Side-chain changes in a minibinder for a Roseateles IPT/TIG domain-containing protein

A phenylalanine on a strand of the target, an IPT/TIG domain-containing protein from Roseateles, offers a binder both an aromatic ring to cover and a backbone to hydrogen-bond with. The design that meets it is a helical minibinder of 94 residues.

Target sequence: MPNTYYVQAQVDTPTGQIAVANYYIDKKCSQPATLPLSVALSAGACTIIQATDSTLTLVGAVFKTIGGVPVLTSNNFYPASQGSVSISMPTDDMVTKGVVLLFSDPLQVSALYPTSDPQITNET

Starting binder sequence: QFNFLKFLEDNYGKNEKFQEFKRWLEKYGYTKEIEELGRMVFEDAKKYPGISKKMKIRVTLAILKSDVAKTGDKKMYKEYLKAVNDFFKAIDNQ

This is the structural model for those sequences.
Amino acid sequence: MPNTYYVQAQVDTPTGQIAVANYYIDKKCSQPATLPLSVALSAGACTIIQATDSTLTLVGAVFKTIGGVPVLTSNNFYPASQGSVSISMPTDDMVTKGVVLLFSDPLQVSALYPTSDPQITNET
Amino acid sequence: QFNFLKFLEDNYGKNEKFQEFKRWLEKYGYTKEIEELGRMVFEDAKKYPGISKKMKIRVTLAILKSDVAKTGDKKMYKEYLKAVNDFFKAIDNQ
């Protein structure tokens, strides 16, 4: 079970306002990940890395739900560093976090493109 | 304790496009949510030096965009998109 996933994203064609993301288990983005994204309970985090050929830049992630219930407390926002974000997961409890990834377009710097996914779960 | 709308008012309160966006928040009842989202983003960002104030505002507004889009209310969503775009164009010119 990988603790790192790779993401390719493009702007949603019908609206031009949100990002559509596809997730992979390999750096070359040739092996699709099974959704929801899963990490080992012992991992403590799920790492998501943008694809090297991406035209959108991963700028961060926000977790918004636990078990489908809205949670807006501390420790919800994770800015990206060098195209990578690590979303904290507990090591002593199994949860499912609903997450929004945030992408920017370097050609339209004032716009951010949120995703509608992913959910991230930790498992034994 | 960070107050996101007070922060925007202090920095952009004389900007007509900010006031239009603020009216949108009041019209559709998103004032409480954006306060909570902005507080979360600005407080959490303290752990990450180098994130600009404008970027934190952009992040906050992107999260709200996702929530508004999920409602399926197309008129409200189009109004949100226009208000935010006009606001950012105005503050990028300051």

Every structure and every shift in binding described here is computed, and none has been checked by experiment. Each mutant is made from the current lead and compared with it, beginning with the starting design.

1. Problem: Binder Ala69, on helix 4, has no steady contact with the target. What does A69Y do? Solution: The mutant is predicted to bind more tightly and becomes the current lead. Tyr69 lies against target Thr15 and Ile18, so the ring probably covers loop surface that a methyl group cannot reach.

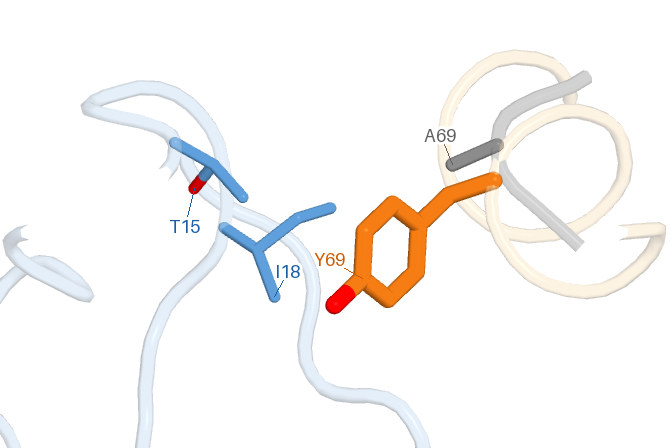
A69Y beside target Thr15 and Ile18, with the old side chain in gray, the new one in orange and target residues in blue. Only one of the repeated predictions is pictured each time, with dashes for its possible hydrogen bonds; the text goes by what most predictions agree on, which may be fewer bonds.

2. Problem: Binder Asp44, on helix 3, hydrogen-bonds to the backbone of target Asn76 and Phe77 and rests against the latter. How does D44N fare? Solution: It is predicted to bind more weakly, so Asp44 stays. Asn44 bonds to the target backbone from Thr73 through Phe77, a longer stretch than before. A charged carboxylate may nevertheless be a better partner for backbone NH groups than a neutral amide.

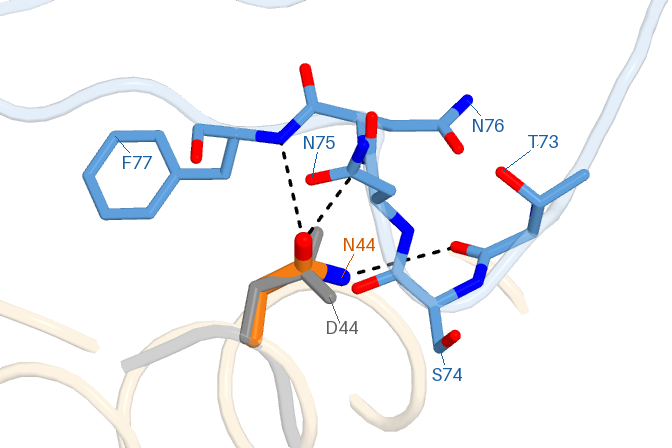
D44N with target Thr73, Ser74, Asn75, Asn76 and Phe77.

3. Problem: What if the same aspartate, bonded to the backbone of target Asn76 and Phe77, undergoes D44Q? Solution: This mutant is predicted to bind much more weakly and is dropped. It cannot be placed reliably on the target, so there are no new contacts to read. Losing the charge while lengthening the side chain plausibly spoils the fit to the backbone.

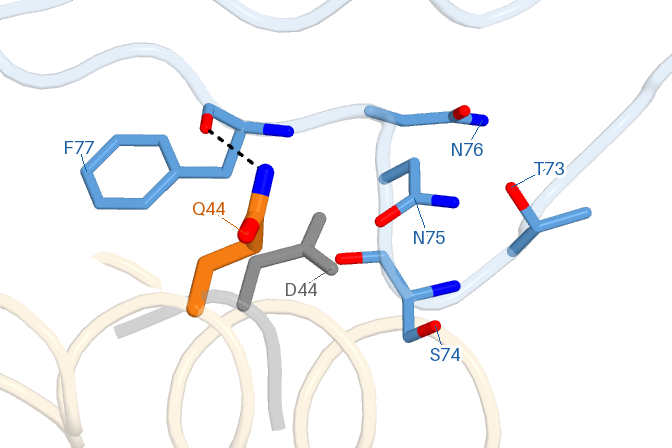
D44Q with the target stretch from Thr73 to Phe77.

4. Problem: Binder Ala62, on helix 4, sits against target Leu112. What follows from A62L? Solution: Predicted binding is far weaker, and Ala62 is kept. No trustworthy bound arrangement emerges. The helix probably approaches the target too closely here to leave room for leucine.

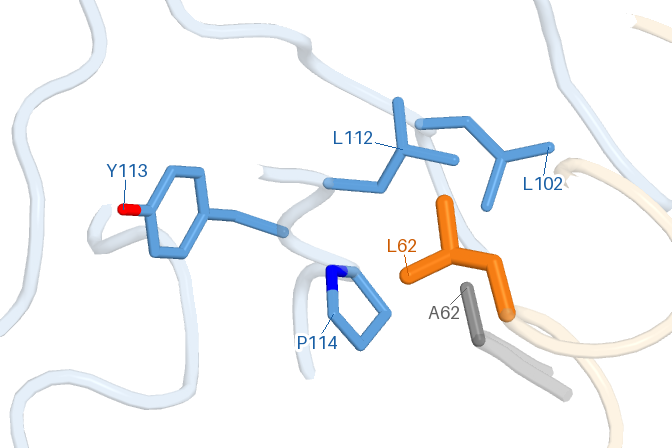
A62L among target Leu102, Leu112, Tyr113 and Pro114.

5. Problem: The binder's Tyr77, on helix 5, only grazes target Gln17 and Ile18. What comes of removing its hydroxyl with Y77F? Solution: The design is predicted to bind more tightly, and the change is carried forward. The new ring settles against target Gln17, although binder Arg58 loses its packing with target Leu112. A fully nonpolar side chain may sit more easily here, having no hydroxyl to strip of water.

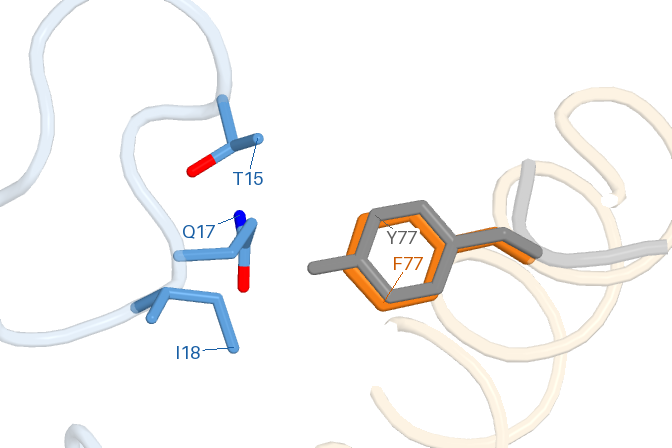
Y77F near target Thr15, Gln17 and Ile18.

6. Problem: Binder Lys70, on helix 4, leans on target Ser116. How does the charge reversal K70E turn out? Solution: Predicted to bind more tightly, this mutant takes over as the current lead. Glu70 only brushes target Lys64 and Ser116, while binder Arg58 regains target Leu112. These contacts do not clearly explain the gain, and the nearness of Lys64 is not enough to show that charge is responsible.

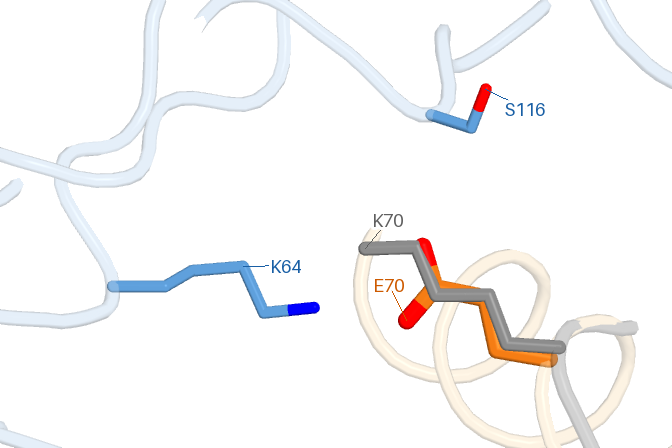
K70E with target Lys64 and Ser116.

7. Problem: Binder Asp44 touches target Asn75 and Phe77 and bonds to the backbone of Asn76 and Phe77, while binder Val59, on helix 4, nestles among target Phe77, Leu102 and Leu112. What do D44N and V59L do together? Solution: The double mutant is predicted to bind much more weakly, and neither change is kept. Asn44 now hydrogen-bonds only to the backbone of target Ser74, Leu59 retains only Leu112, and binder Lys47 loses its bond to target Asn75. Leucine may add a poor fit to the penalty already seen for D44N, but V59L is not tested alone.

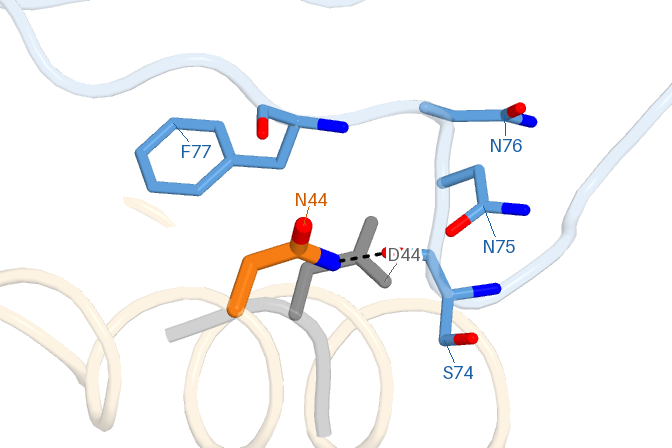
D44N with target Ser74, Asn75, Asn76 and Phe77.

8. Problem: Binder Lys65, on helix 4, hydrogen-bonds to the backbone of target Gln17 and Leu112 and to the Gln17 side chain, and lies along Gln17 and Pro114. What is the effect of K65S? Solution: Much weaker binding is predicted, so the lysine remains. Ser65 scarcely reaches target Ile18 and Pro114, and those hydrogen bonds vanish. Lysine's length and charged tip appear to bridge two target loops in a way serine cannot.

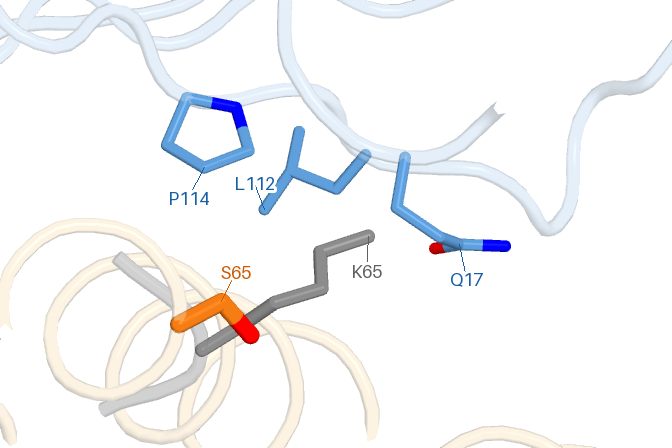
K65S with target Gln17, Leu112 and Pro114.

9. Problem: Binder Leu81, on helix 5, contacts target Gln17. Where does L81S leave the design? Solution: It is predicted to bind more tightly, and Ser81 joins the current lead. The serine still touches Gln17. The binder's Phe77 adds contacts with target Thr15 and Ile18, and its Glu70 forms a salt bridge with target Lys64, though its Arg58 lets go of target Ser110. A smaller, polar residue may suit the glutamine and let neighbouring side chains settle closer.

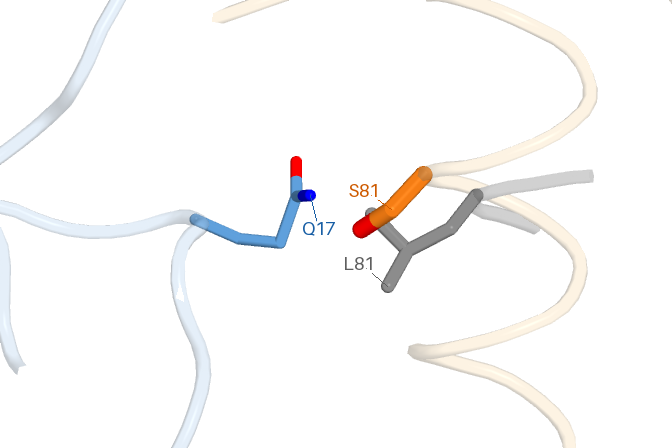
L81S beside target Gln17.

10. Problem: Binder Glu70 now has a salt bridge to target Lys64. What happens with E70R? Solution: Predicted binding is about the same, and Glu70 stays. Arg70 hydrogen-bonds to the backbone of target Ser116, binder Ser66 bonds to that of target Thr115, and binder Ile63 meets Lys64. These gains may offset the lost bridge, which suggests that the position does not demand a negative charge.

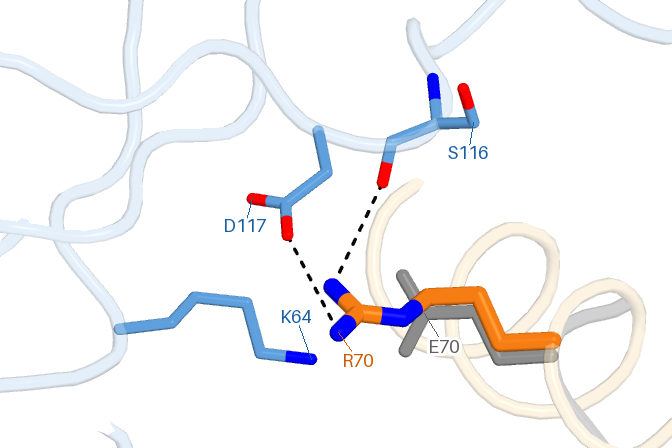
E70R with target Lys64, Ser116 and Asp117.

11. Problem: Binder Lys89, on helix 5, makes no lasting contact with the target. How does K89Q compare? Solution: The mutant is predicted to bind about as tightly as the current lead and is not adopted. Gln89 just skims target Ser110, probably too lightly to matter.

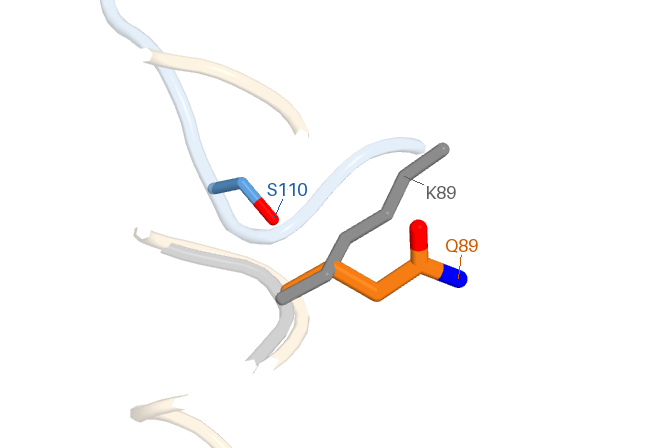
K89Q near target Ser110.

12. Problem: With binder Lys89 still lacking a steady partner on the target, what does the shorter amide of K89N do? Solution: Binding is predicted to be essentially unchanged, and Lys89 remains. Asn89 hardly reaches target Ser110, while binder Arg58 gains a bond to that serine's backbone. Both amide mutants suggest that position 89 lies at the fringe of the interface.

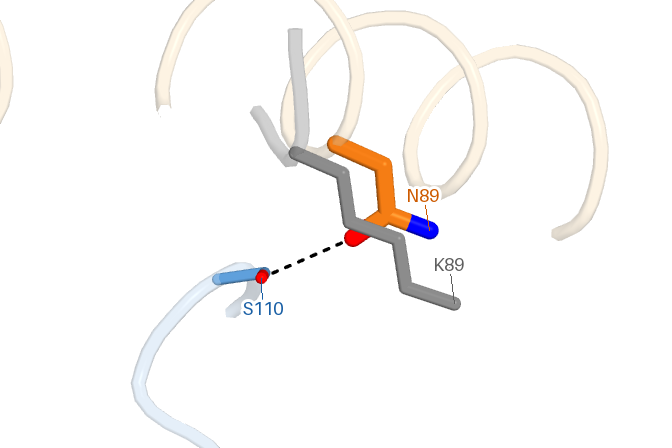
K89N near target Ser110.

13. Problem: Binder Leu37, on helix 3, rests on target Leu72, and binder Ile63, on helix 4, rests on target Val62. What results from combining L37I and I63M? Solution: This mutant is predicted to bind more tightly, and both changes are carried forward. Ile37 meets target Gly68, and Met63 spans target Val62 and Val100. Binder Glu33 and Glu36 also reach the Gly68 loop, while binder Met40 leaves target Leu72 and binder Asp67 loses its salt bridge to target Lys64. Closer loop packing or methionine's flexible reach could be responsible, and the credit cannot be divided.

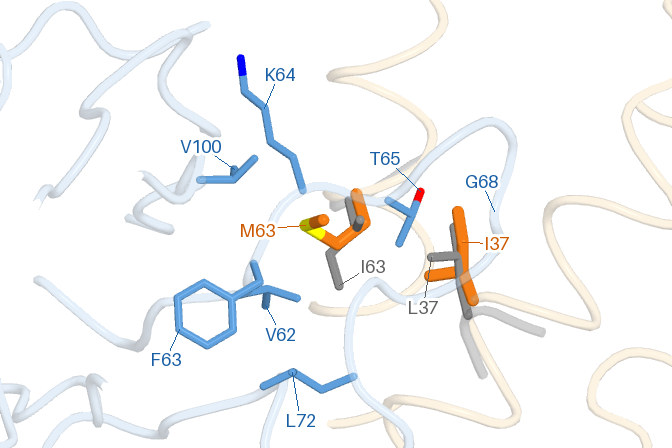
L37I and I63M with target residues including Val62, Lys64, Gly68, Leu72 and Val100.

14. Problem: Binder Ile51, in a loop, touches target Phe77 and Pro79, and binder Ser81 touches target Gln17. How do I51L and S81T fare as a pair? Solution: The prediction shows no appreciable difference in binding, so neither is kept. Both new residues hold the same partners, although binder Asn85 loses a hydrogen bond to Gln17. Each change preserves the character of its side chain, which likely explains the even result.

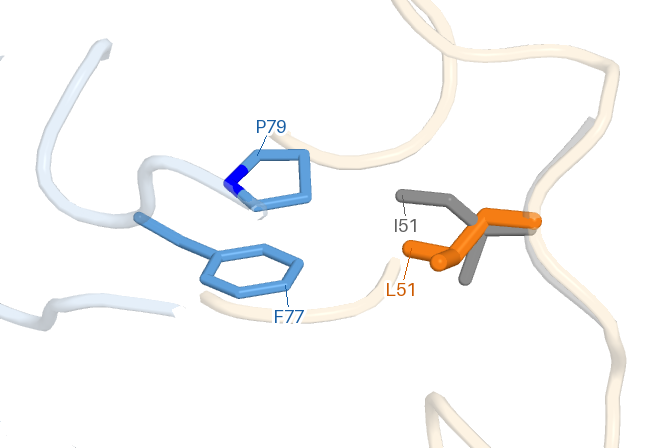
I51L with target Phe77 and Pro79.

15. Problem: Binder Glu36, on helix 3, lies against target Gly68. What does shortening it by E36D do? Solution: Modelled binding stays level, and Glu36 is retained. Asp36 still reaches Gly68, so this contact seems indifferent to the length of the acid.

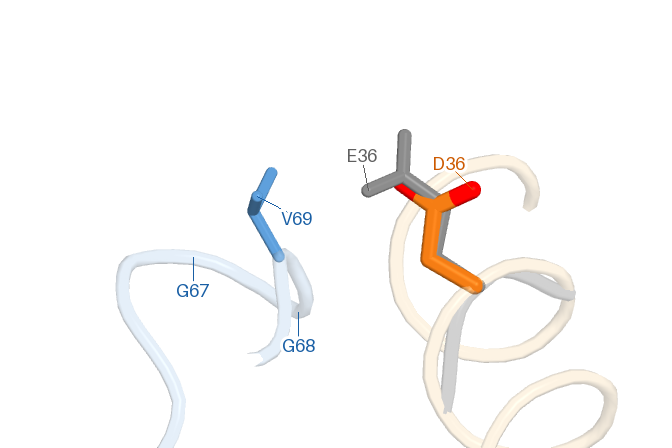
E36D beside target Gly67, Gly68 and Val69.

16. Problem: Binder Ser66, on helix 4, sits against target Pro114. What is the outcome of S66A? Solution: The two designs are predicted to bind similarly, and the current lead stands. Ala66 meets the same proline, suggesting that a small side chain serves with or without a hydroxyl.

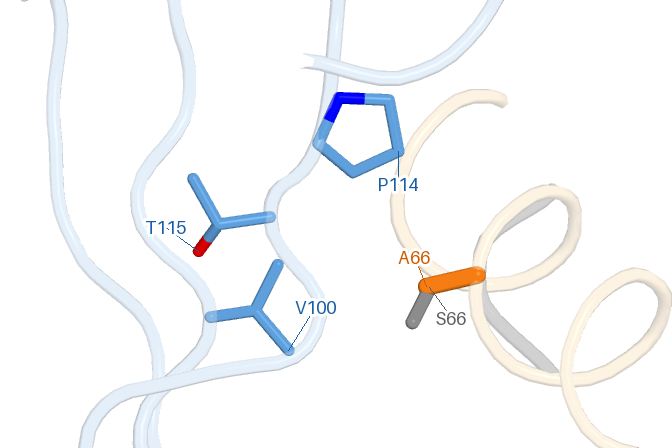
S66A with target Val100, Pro114 and Thr115.

17. Problem: Binder Ile51 covers target Phe77 and Pro79. What does I51L do on its own? Solution: It leaves predicted binding about where it was, and Ile51 stays. Leu51 keeps both contacts, while binder Ala45 parts from target Phe77 and binder Arg58 loses its bond to the backbone of target Ser110. The loop apparently accommodates either hydrophobic shape.

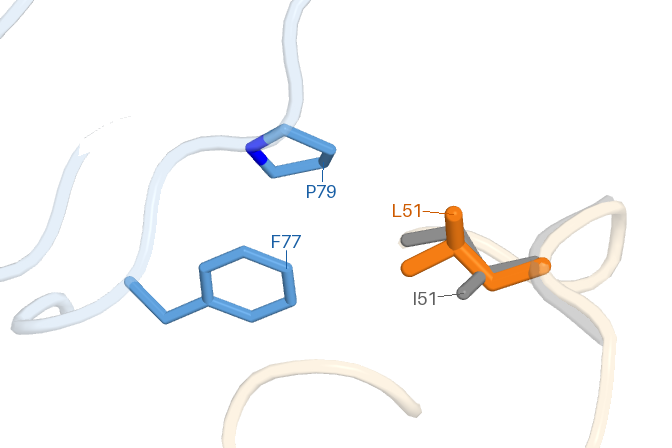
The single change I51L beside target Phe77 and Pro79.

18. Problem: The binder's Phe77 lies against target Thr15, Gln17 and Ile18. How does F77L perform? Solution: Comparable binding is predicted, and the phenylalanine is kept. Leu77 holds Thr15 and Gln17 but not Ile18, and binder Ser81 replaces binder Asn85 in hydrogen-bonding to Gln17. Taken with Y77F, this suggests that nonpolar character matters more here than an aromatic ring.

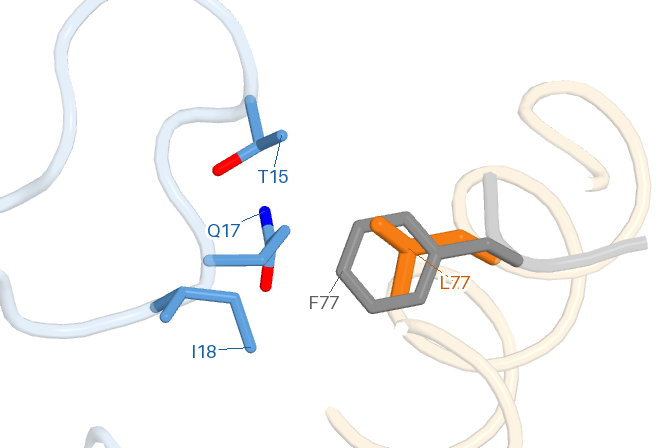
F77L with target Thr15, Gln17 and Ile18.

The best design overall is mutant 13, which carries L37I, I63M, A69Y, K70E, Y77F and L81S. It is predicted to bind much more tightly than the starting design, and its interface is modelled with confidence.

Final binder sequence: QFNFLKFLEDNYGKNEKFQEFKRWLEKYGYTKEIEEIGRMVFEDAKKYPGISKKMKIRVTLAMLKSDVYETGDKKMFKEYSKAVNDFFKAIDNQ

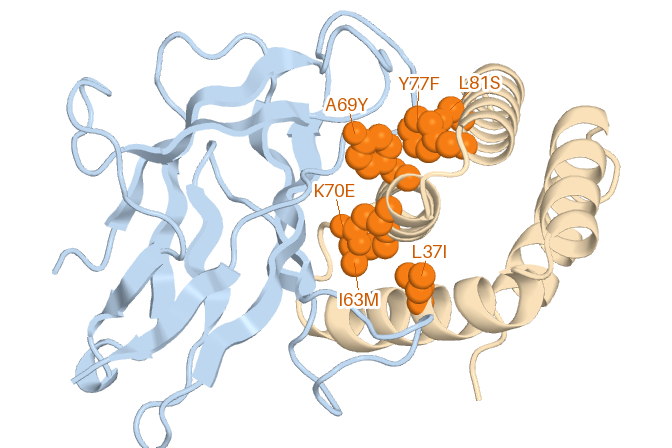
The whole final complex, with the target in pale blue, the binder in pale orange and the side chains that differ from the start as orange spheres.

What does this target want from a binder? The predictions favor two charged anchors on the target's backbone: binder Asp44 at target Asn75 to Phe77, and binder Lys65 between target Gln17 and Leu112. Between these anchors they favor closely fitted hydrophobic packing, with binder Val59 on target Phe77 and Leu102, and the small binder Ala62 on target Leu112. Binder Ile37 and Met63 are favored as a pair, reaching the target's Gly68 loop and its Val62 and Val100 patch.

Along the target loop from Thr15 to Ile18, the predictions prefer a large residue such as tyrosine at binder position 69, a nonpolar one at 77 and a small polar one at 81. Binder position 70 does about equally well with glutamate or arginine, and positions 36, 51, 66 and 89 tolerate the changes tried. On this computed evidence, the things to avoid in the binder are an amide at 44, alone or with leucine at 59, a bulky residue at 62, and a short one at 65.